# Redesigning a nanobody against a DUF1893 protein

Our target is a DUF1893 domain-containing protein from a Candidatus Bathyarchaeota archaeon.

Target sequence: MPRSYTWLMKVLEDEELELVIAKDNNIIYRGRGEGIRPLIDAIDTIGLNDLRGAILADRVVGLAASYLVTYAGFSEVHGLIVSRSAASFLESRGITLYWMEMVDAILDRSRSSLCPFEKLALKARSPREFYLTLRKQSIR

Starting nanobody, numbered sequentially along the chain: QVQLQESGGGLVQAGGSLRLSCVASGRIDILDKMVWFRQAPGKERKFVAAIRDSSTRYAESVKGRFTISRDNAKNTVHLQMNSLKPEDTAVYYCHSRQIYTYYSYWGKGTQVTVSS

Every structure and binding verdict you meet here is computed, and none is measured.

## Round 1: R57N and Q98E

If we introduce R57N and Q98E, the predicted verdict is a large impairment. In our baseline, the starting design, Arg57 of CDR2 forms a salt bridge with target Glu16 and hydrogen bonds to the backbone of target Glu13 and Asp14. Gln98 of CDR3 hydrogen bonds to the backbone of target Arg109. The variant cannot be placed reliably. Losing a positive charge beside so many acids is a plausible cause, but either change could be responsible.

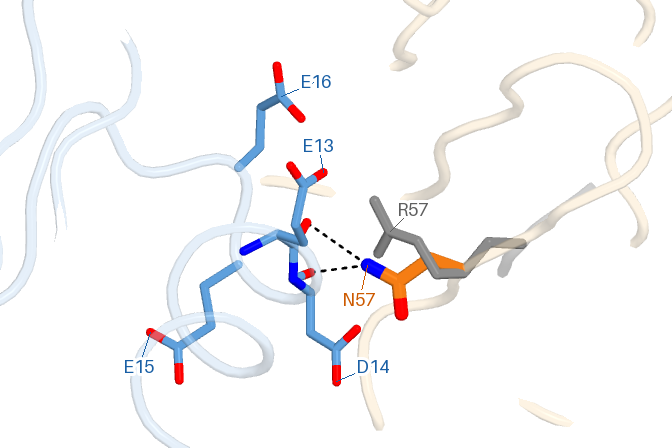
R57N near target Glu13, Asp14 and Glu16, with the old side chain gray, the new one orange and target residues blue. Each close-up shows one of several predicted models, with close polar atoms joined by dashes; some don't hold up in repeat predictions, and the text doesn't count them.

## Round 2: K33L and Y103W

Under K33L and Y103W, the modelled interface becomes much weaker, with no dependable binding arrangement. Lys33, in the binder's CDR1, makes salt bridges with target Glu13 and Glu16, which leucine cannot do. Tyr103, in CDR3, rests against target Asp108 and Arg109, where tryptophan would need more room. We cannot separate the two effects.

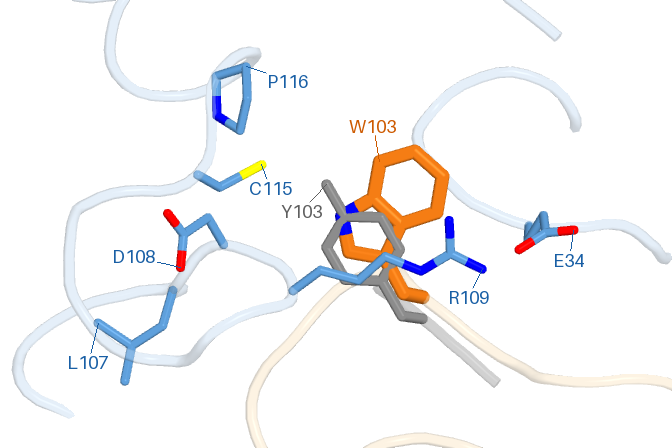
Y103W beside target Asp108 and Arg109.

## Round 3: S104R

The prediction classes S104R as affinity-enhancing. Ser104, in CDR3, hydrogen bonds to target Glu34. Arginine lies along that glutamate and also reaches target Glu18, forming a salt bridge. This is a lone change, so it earns the credit, probably because a long, positive side chain suits these acidic neighbours. We carry Arg104 into the new baseline.

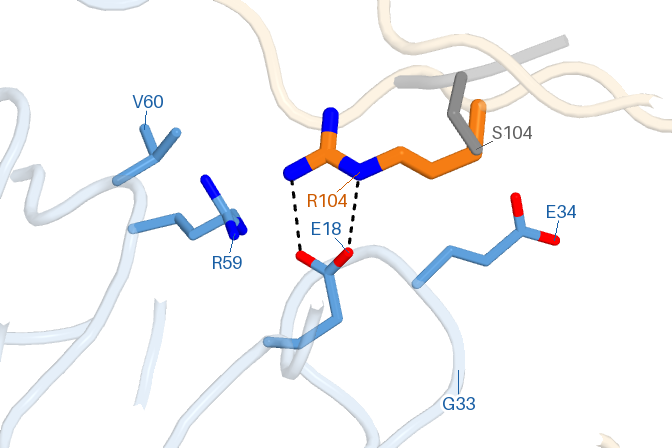
S104R with target Glu18, Glu34 and Arg59.

## Round 4: I99L and Y100W

Against the baseline, I99L with Y100W is predicted to give a far poorer binder. Both sit in CDR3. Ile99 only grazes target Arg111, whereas Tyr100 lies against target Ile81, Glu101 and Val103 and hydrogen bonds to that glutamate. The variant's placement is uncertain. I suspect the tryptophan, which is larger and lacks tyrosine's hydroxyl, although it is not tested alone.

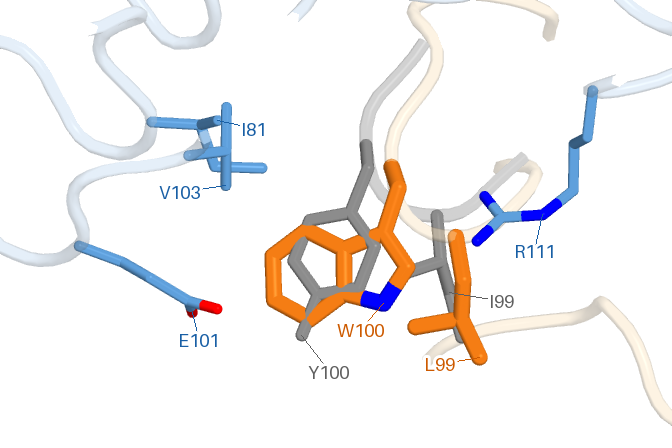
Y100W and I99L near target Ile81, Glu101, Val103 and Arg111.

## Round 5: I99P and Y102L

According to the prediction, the variant with I99P and Y102L binds better than the baseline. Pro99 gives up isoleucine's faint contact with the target. Further along CDR3, Tyr102 touches target Gly35, Val60, Ile106 and Cys115. Leucine keeps only Gly35 and Val60, and shows a backbone-to-backbone hydrogen bond with Gly35.

Elsewhere, the binder's framework Glu44 gains a salt bridge with target Arg32, and its Lys33 no longer sits close to the like charge of target Arg59. Perhaps proline stiffens the loop and adjusts how the nanobody sits, but we cannot assign the gain to either change. Both go forward.

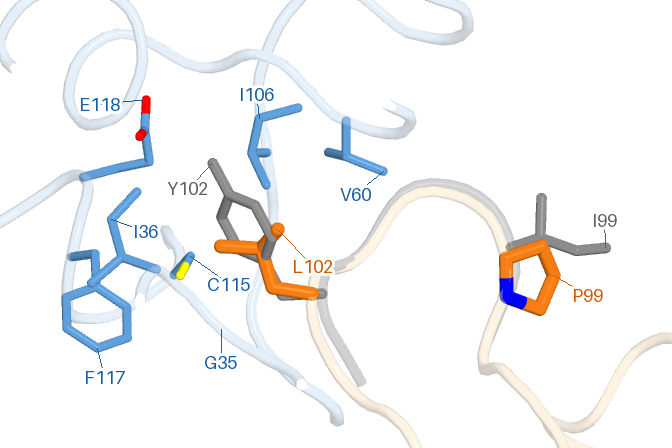
Y102L and I99P, with target Gly35, Val60, Ile106 and Cys115.

## Round 6: L102F and Y103F

With L102F and Y103F, predicted affinity comes out far behind the baseline. Binder Leu102 sits against target Gly35 and Val60, and binder Tyr103 against target Asp108 and Arg109. Phenylalanine looks like a mild change at either position, since both carry tyrosine in the starting design. Yet no trustworthy complex emerges, and the old contacts do not tell us why.

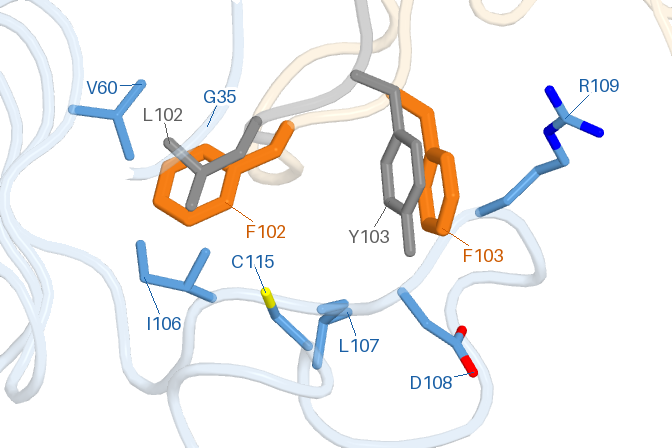
L102F and Y103F near target Gly35, Val60, Asp108 and Arg109.

## Round 7: R97L

If we make R97L, we expect binding to suffer greatly. Arg97, in CDR3, forms salt bridges with target Glu16 and Glu18 and hydrogen bonds to the Glu16 backbone. It also lies against target Arg59, despite their matching charges. Leucine loses those polar bonds and merely brushes Arg59.

The salt bridge from binder Glu44 to target Arg32 disappears too, and binder Lys33 is again close to Arg59. Pairing with the glutamates apparently matters much more than relieving the repulsion at position 97.

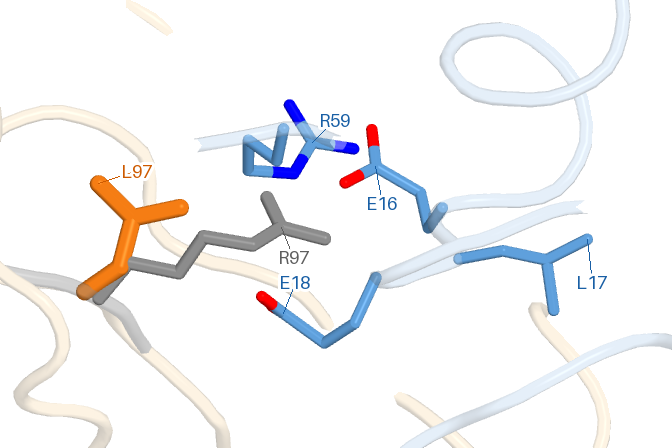
R97L among target Glu16, Glu18 and Arg59.

## Round 8: Y100D and T101A

Under Y100D and T101A, the computed interface weakens sharply, and the binder has no clear position on the target. Its Thr101, in CDR3, only skims target Val60, Leu107 and Asp108. Replacing Tyr100 looks more serious: aspartate removes the ring from target Ile81 and Val103 and would bring a negative charge toward target Glu101. That remains an inference, since the changes come together.

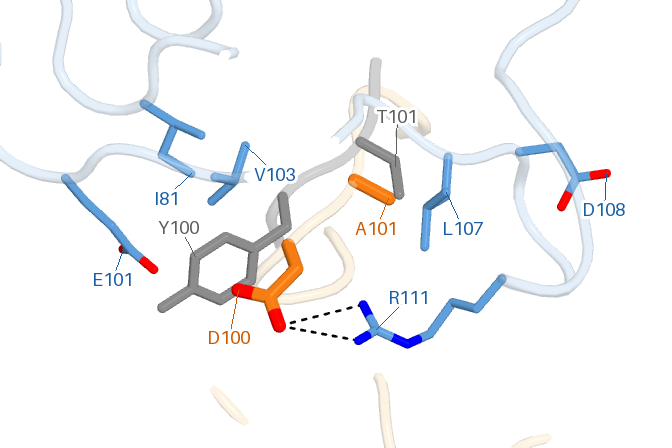
Y100D and T101A near target Ile81, Glu101, Val103 and Asp108.

## Round 9: Y103P and R104S

The pair Y103P and R104S is predicted to be strongly affinity-reducing. In the baseline, Arg104 bridges to target Glu18 and bonds through its backbone to target Glu34, while lying near target Arg59. Serine undoes the change from round 3. Proline removes the ring that meets target Asp108 and Arg109, and it may distort the loop. Both could contribute, but we have no credible model of this complex to inspect.

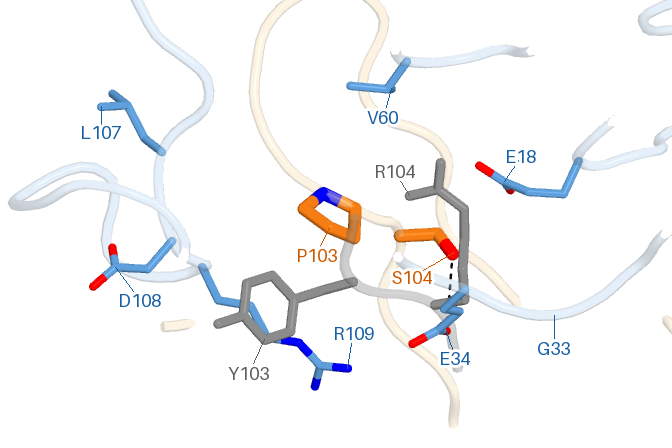
R104S and Y103P beside target Glu18, Glu34, Asp108 and Arg109.

## Round 10: I28T and R57N

Set against the baseline, I28T with R57N leaves a much poorer predicted binder. Ile28, in CDR1, has no lasting contact with the target. Arg57 engages target Glu13, Asp14 and Glu16, and asparagine has neither its reach nor its charge. As in round 1, the binding arrangement is unresolved. Seeing this with two different partner changes makes R57N the likely cause.

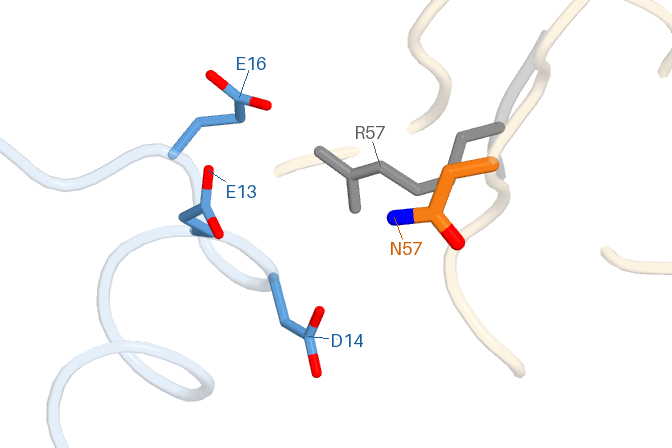
R57N next to target Glu13, Asp14 and Glu16.

## Round 11: I30Y and V35Y

The prediction has the I30Y and V35Y variant binding far worse than the baseline. Both changes are in CDR1, where Ile30 touches target Arg109 and Val35 touches target Glu16. The variant finds no convincing fit. Binder Lys33, Phe37, Phe47, Arg57 and Arg97 also gather around Glu16, so a tyrosine at 35 may crowd the site, although I30Y could matter too.

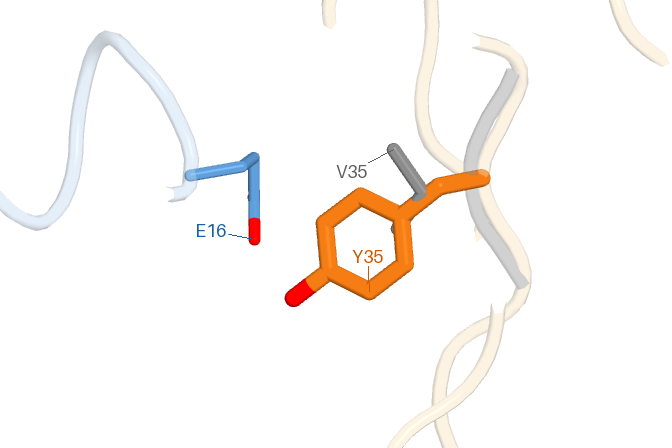
V35Y, overlaid on the baseline's pose, beside target Glu16.

## Round 12: I28T and L102Y

For I28T with L102Y, computed affinity comes out ahead of the baseline. Thr28, like the isoleucine, stays out of regular contact with the target. Tyr102 keeps the backbone hydrogen bond to target Gly35 and the contact with Val60, and its longer side chain recovers target Ile106 and Cys115.

That fuller packing is the likelier explanation, though an indirect effect of Thr28 is possible. Notice that we are reversing half of round 5: a change can travel in a successful pair without being the best choice itself. Thr28 and Tyr102 join Pro99 and Arg104 in the baseline.

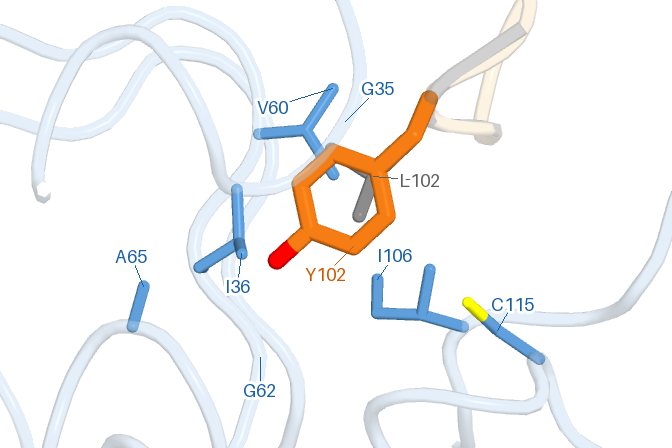
L102Y among target Gly35, Val60, Ile106 and Cys115.

## Round 13: R97K and Y103N

If R97K and Y103N go in, the predicted result is impaired binding. Lys97 preserves the salt bridges with target Glu16 and Glu18, but loses arginine's hydrogen bond to the Glu16 backbone. Asn103 makes only glancing contact with target Glu34, Asp108 and Arg109, where tyrosine sits snugly against the last two. The setback is milder than with leucine at 97, which fits a role for charge. Either lost interaction could explain it.

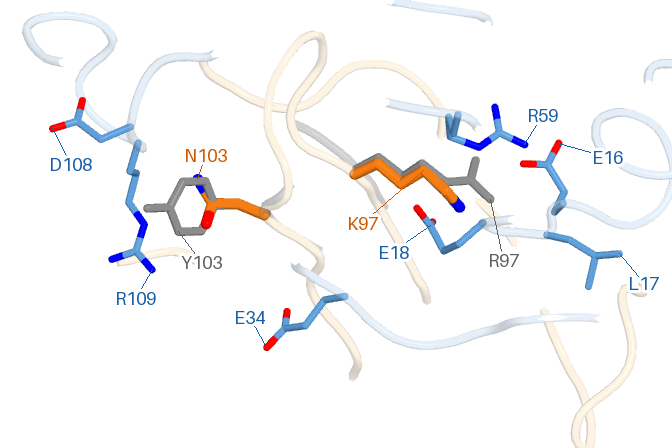
R97K and Y103N with target Glu16, Glu18, Asp108 and Arg109.

## Round 14: Q98W and Y103K

Under Q98W and Y103K, we expect a far weaker interface. Binder Gln98 and Tyr103 both lean on target Arg109, and the glutamine also bonds to its backbone. Tryptophan may be too bulky to preserve that bond, while lysine would put a positive charge near the arginine. These are only possibilities, because the modelled complex is too uncertain to read.

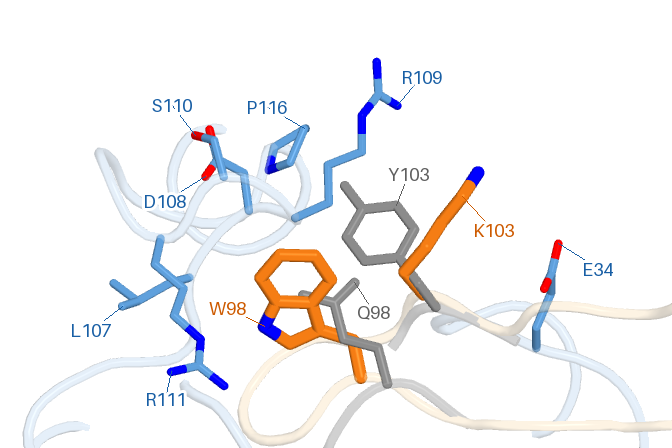
Y103K and Q98W around target Asp108, Arg109 and Arg111.

## Round 15: Y100F and Y102Q

Y100F with Y102Q falls in the strongly affinity-reducing class of predictions. Phenylalanine lacks the hydroxyl with which binder Tyr100 can bond to target Glu101. Glutamine replaces the ring of binder Tyr102 with a flexible polar chain beside target Val60, Ile106 and Cys115. No reliable docking results, and either loss could be behind it.

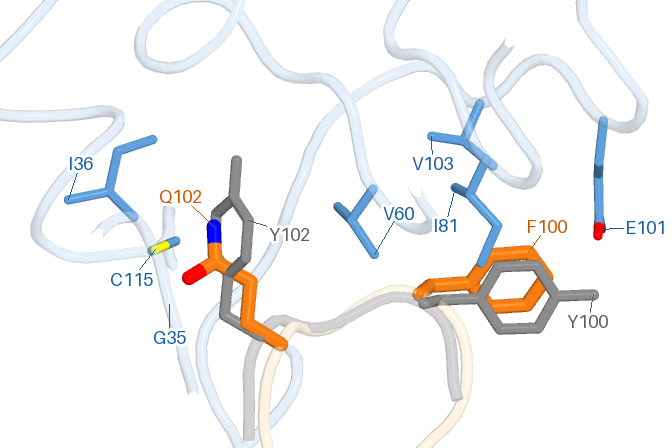
Y102Q and Y100F near target Val60, Ile81, Glu101 and Cys115.

## Round 16: Y100M and Y102L

Compared with the baseline, Y100M and Y102L are predicted to make a poorer binder. Met100 still touches target Ile81 and Glu101, but loses Val103 and the hydrogen bond. Leu102 holds target Gly35 and Val60 and again falls short of Ile106 and Cys115, which agrees with round 12. The complex does hold together without either tyrosine, so a missing hydroxyl at 100 is unlikely to explain the larger losses by itself.

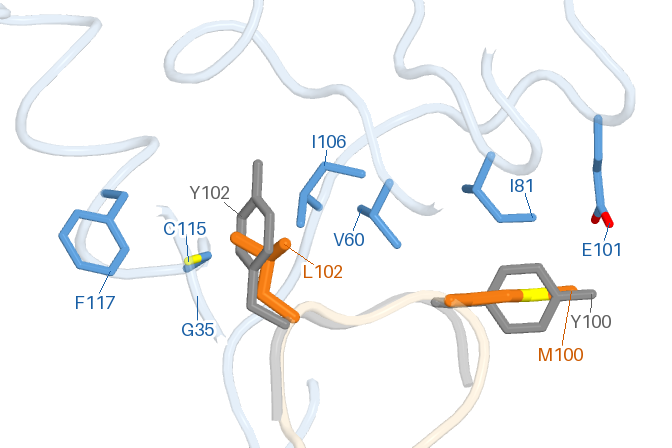
Y102L and Y100M with target Gly35, Val60, Ile81 and Glu101.

## Round 17: Y103V

According to the prediction, the Y103V variant binds about as well as the baseline. Valine keeps the contact with target Arg109 and gives up Asp108, while binder Tyr102 gains a hydrogen bond to the backbone of target Val60, perhaps compensating. So position 103 can do without a ring, and we should be cautious about blaming it for the earlier paired losses. The baseline keeps Tyr103.

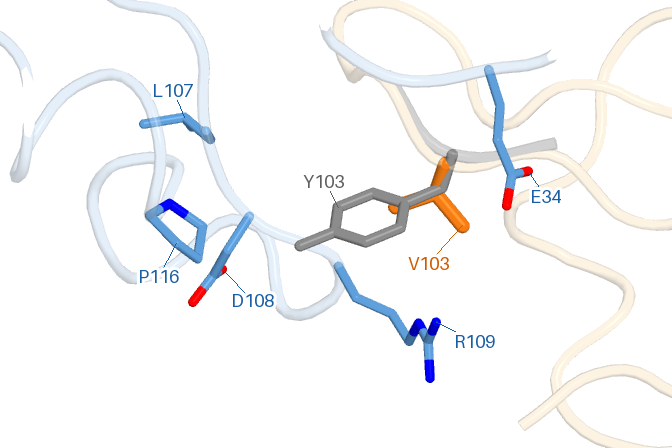
Y103V beside target Asp108 and Arg109.

## What this target wants from a binder

Our best design comes from round 12. It differs from the start by I28T, I99P and S104R, and is predicted to bind far better, with a confidently modelled interface.

Final sequence: QVQLQESGGGLVQAGGSLRLSCVASGRTDILDKMVWFRQAPGKERKFVAAIRDSSTRYAESVKGRFTISRDNAKNTVHLQMNSLKPEDTAVYYCHSRQPYTYYRYWGKGTQVTVSS

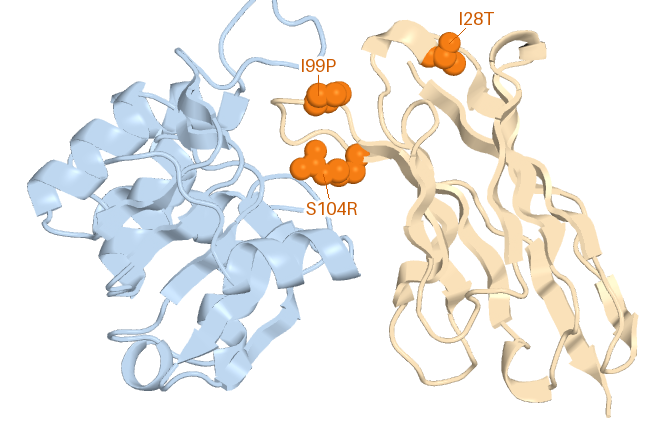
The whole final complex, with the target pale blue, the binder pale orange and side chains that differ from the start as orange spheres.

The predictions favor long, positive side chains facing the target's acids. Binder Lys33, Arg57 and Arg97 converge on target Glu16, while Arg97 and Arg104 pair with target Glu18. The evidence is cleanest at 97 and 104, where lone changes show arginine's value despite the nearby target Arg59. Binder Val35, Phe37 and Phe47 complete the surroundings of Glu16, and framework Glu44 pairs with target Arg32.

They also favor tyrosine at binder positions 100 and 102. Tyr100 covers target Ile81 and Val103 and bonds to Glu101, while Tyr102 spans from target Gly35 and Val60 to Ile106 and Cys115. Binder Gln98 supplies a hydrogen bond at target Arg109, where position 103 can offer either tyrosine or valine. Pro99 and Thr28 come along in improved designs, but their own contributions are unknown.

On these predictions, avoid removing the positive charges around the target's acidic patch or trading away the tyrosines at 100 and 102. Be wary of extra bulk at binder positions 35 and 98 as well, though that warning rests only on paired changes.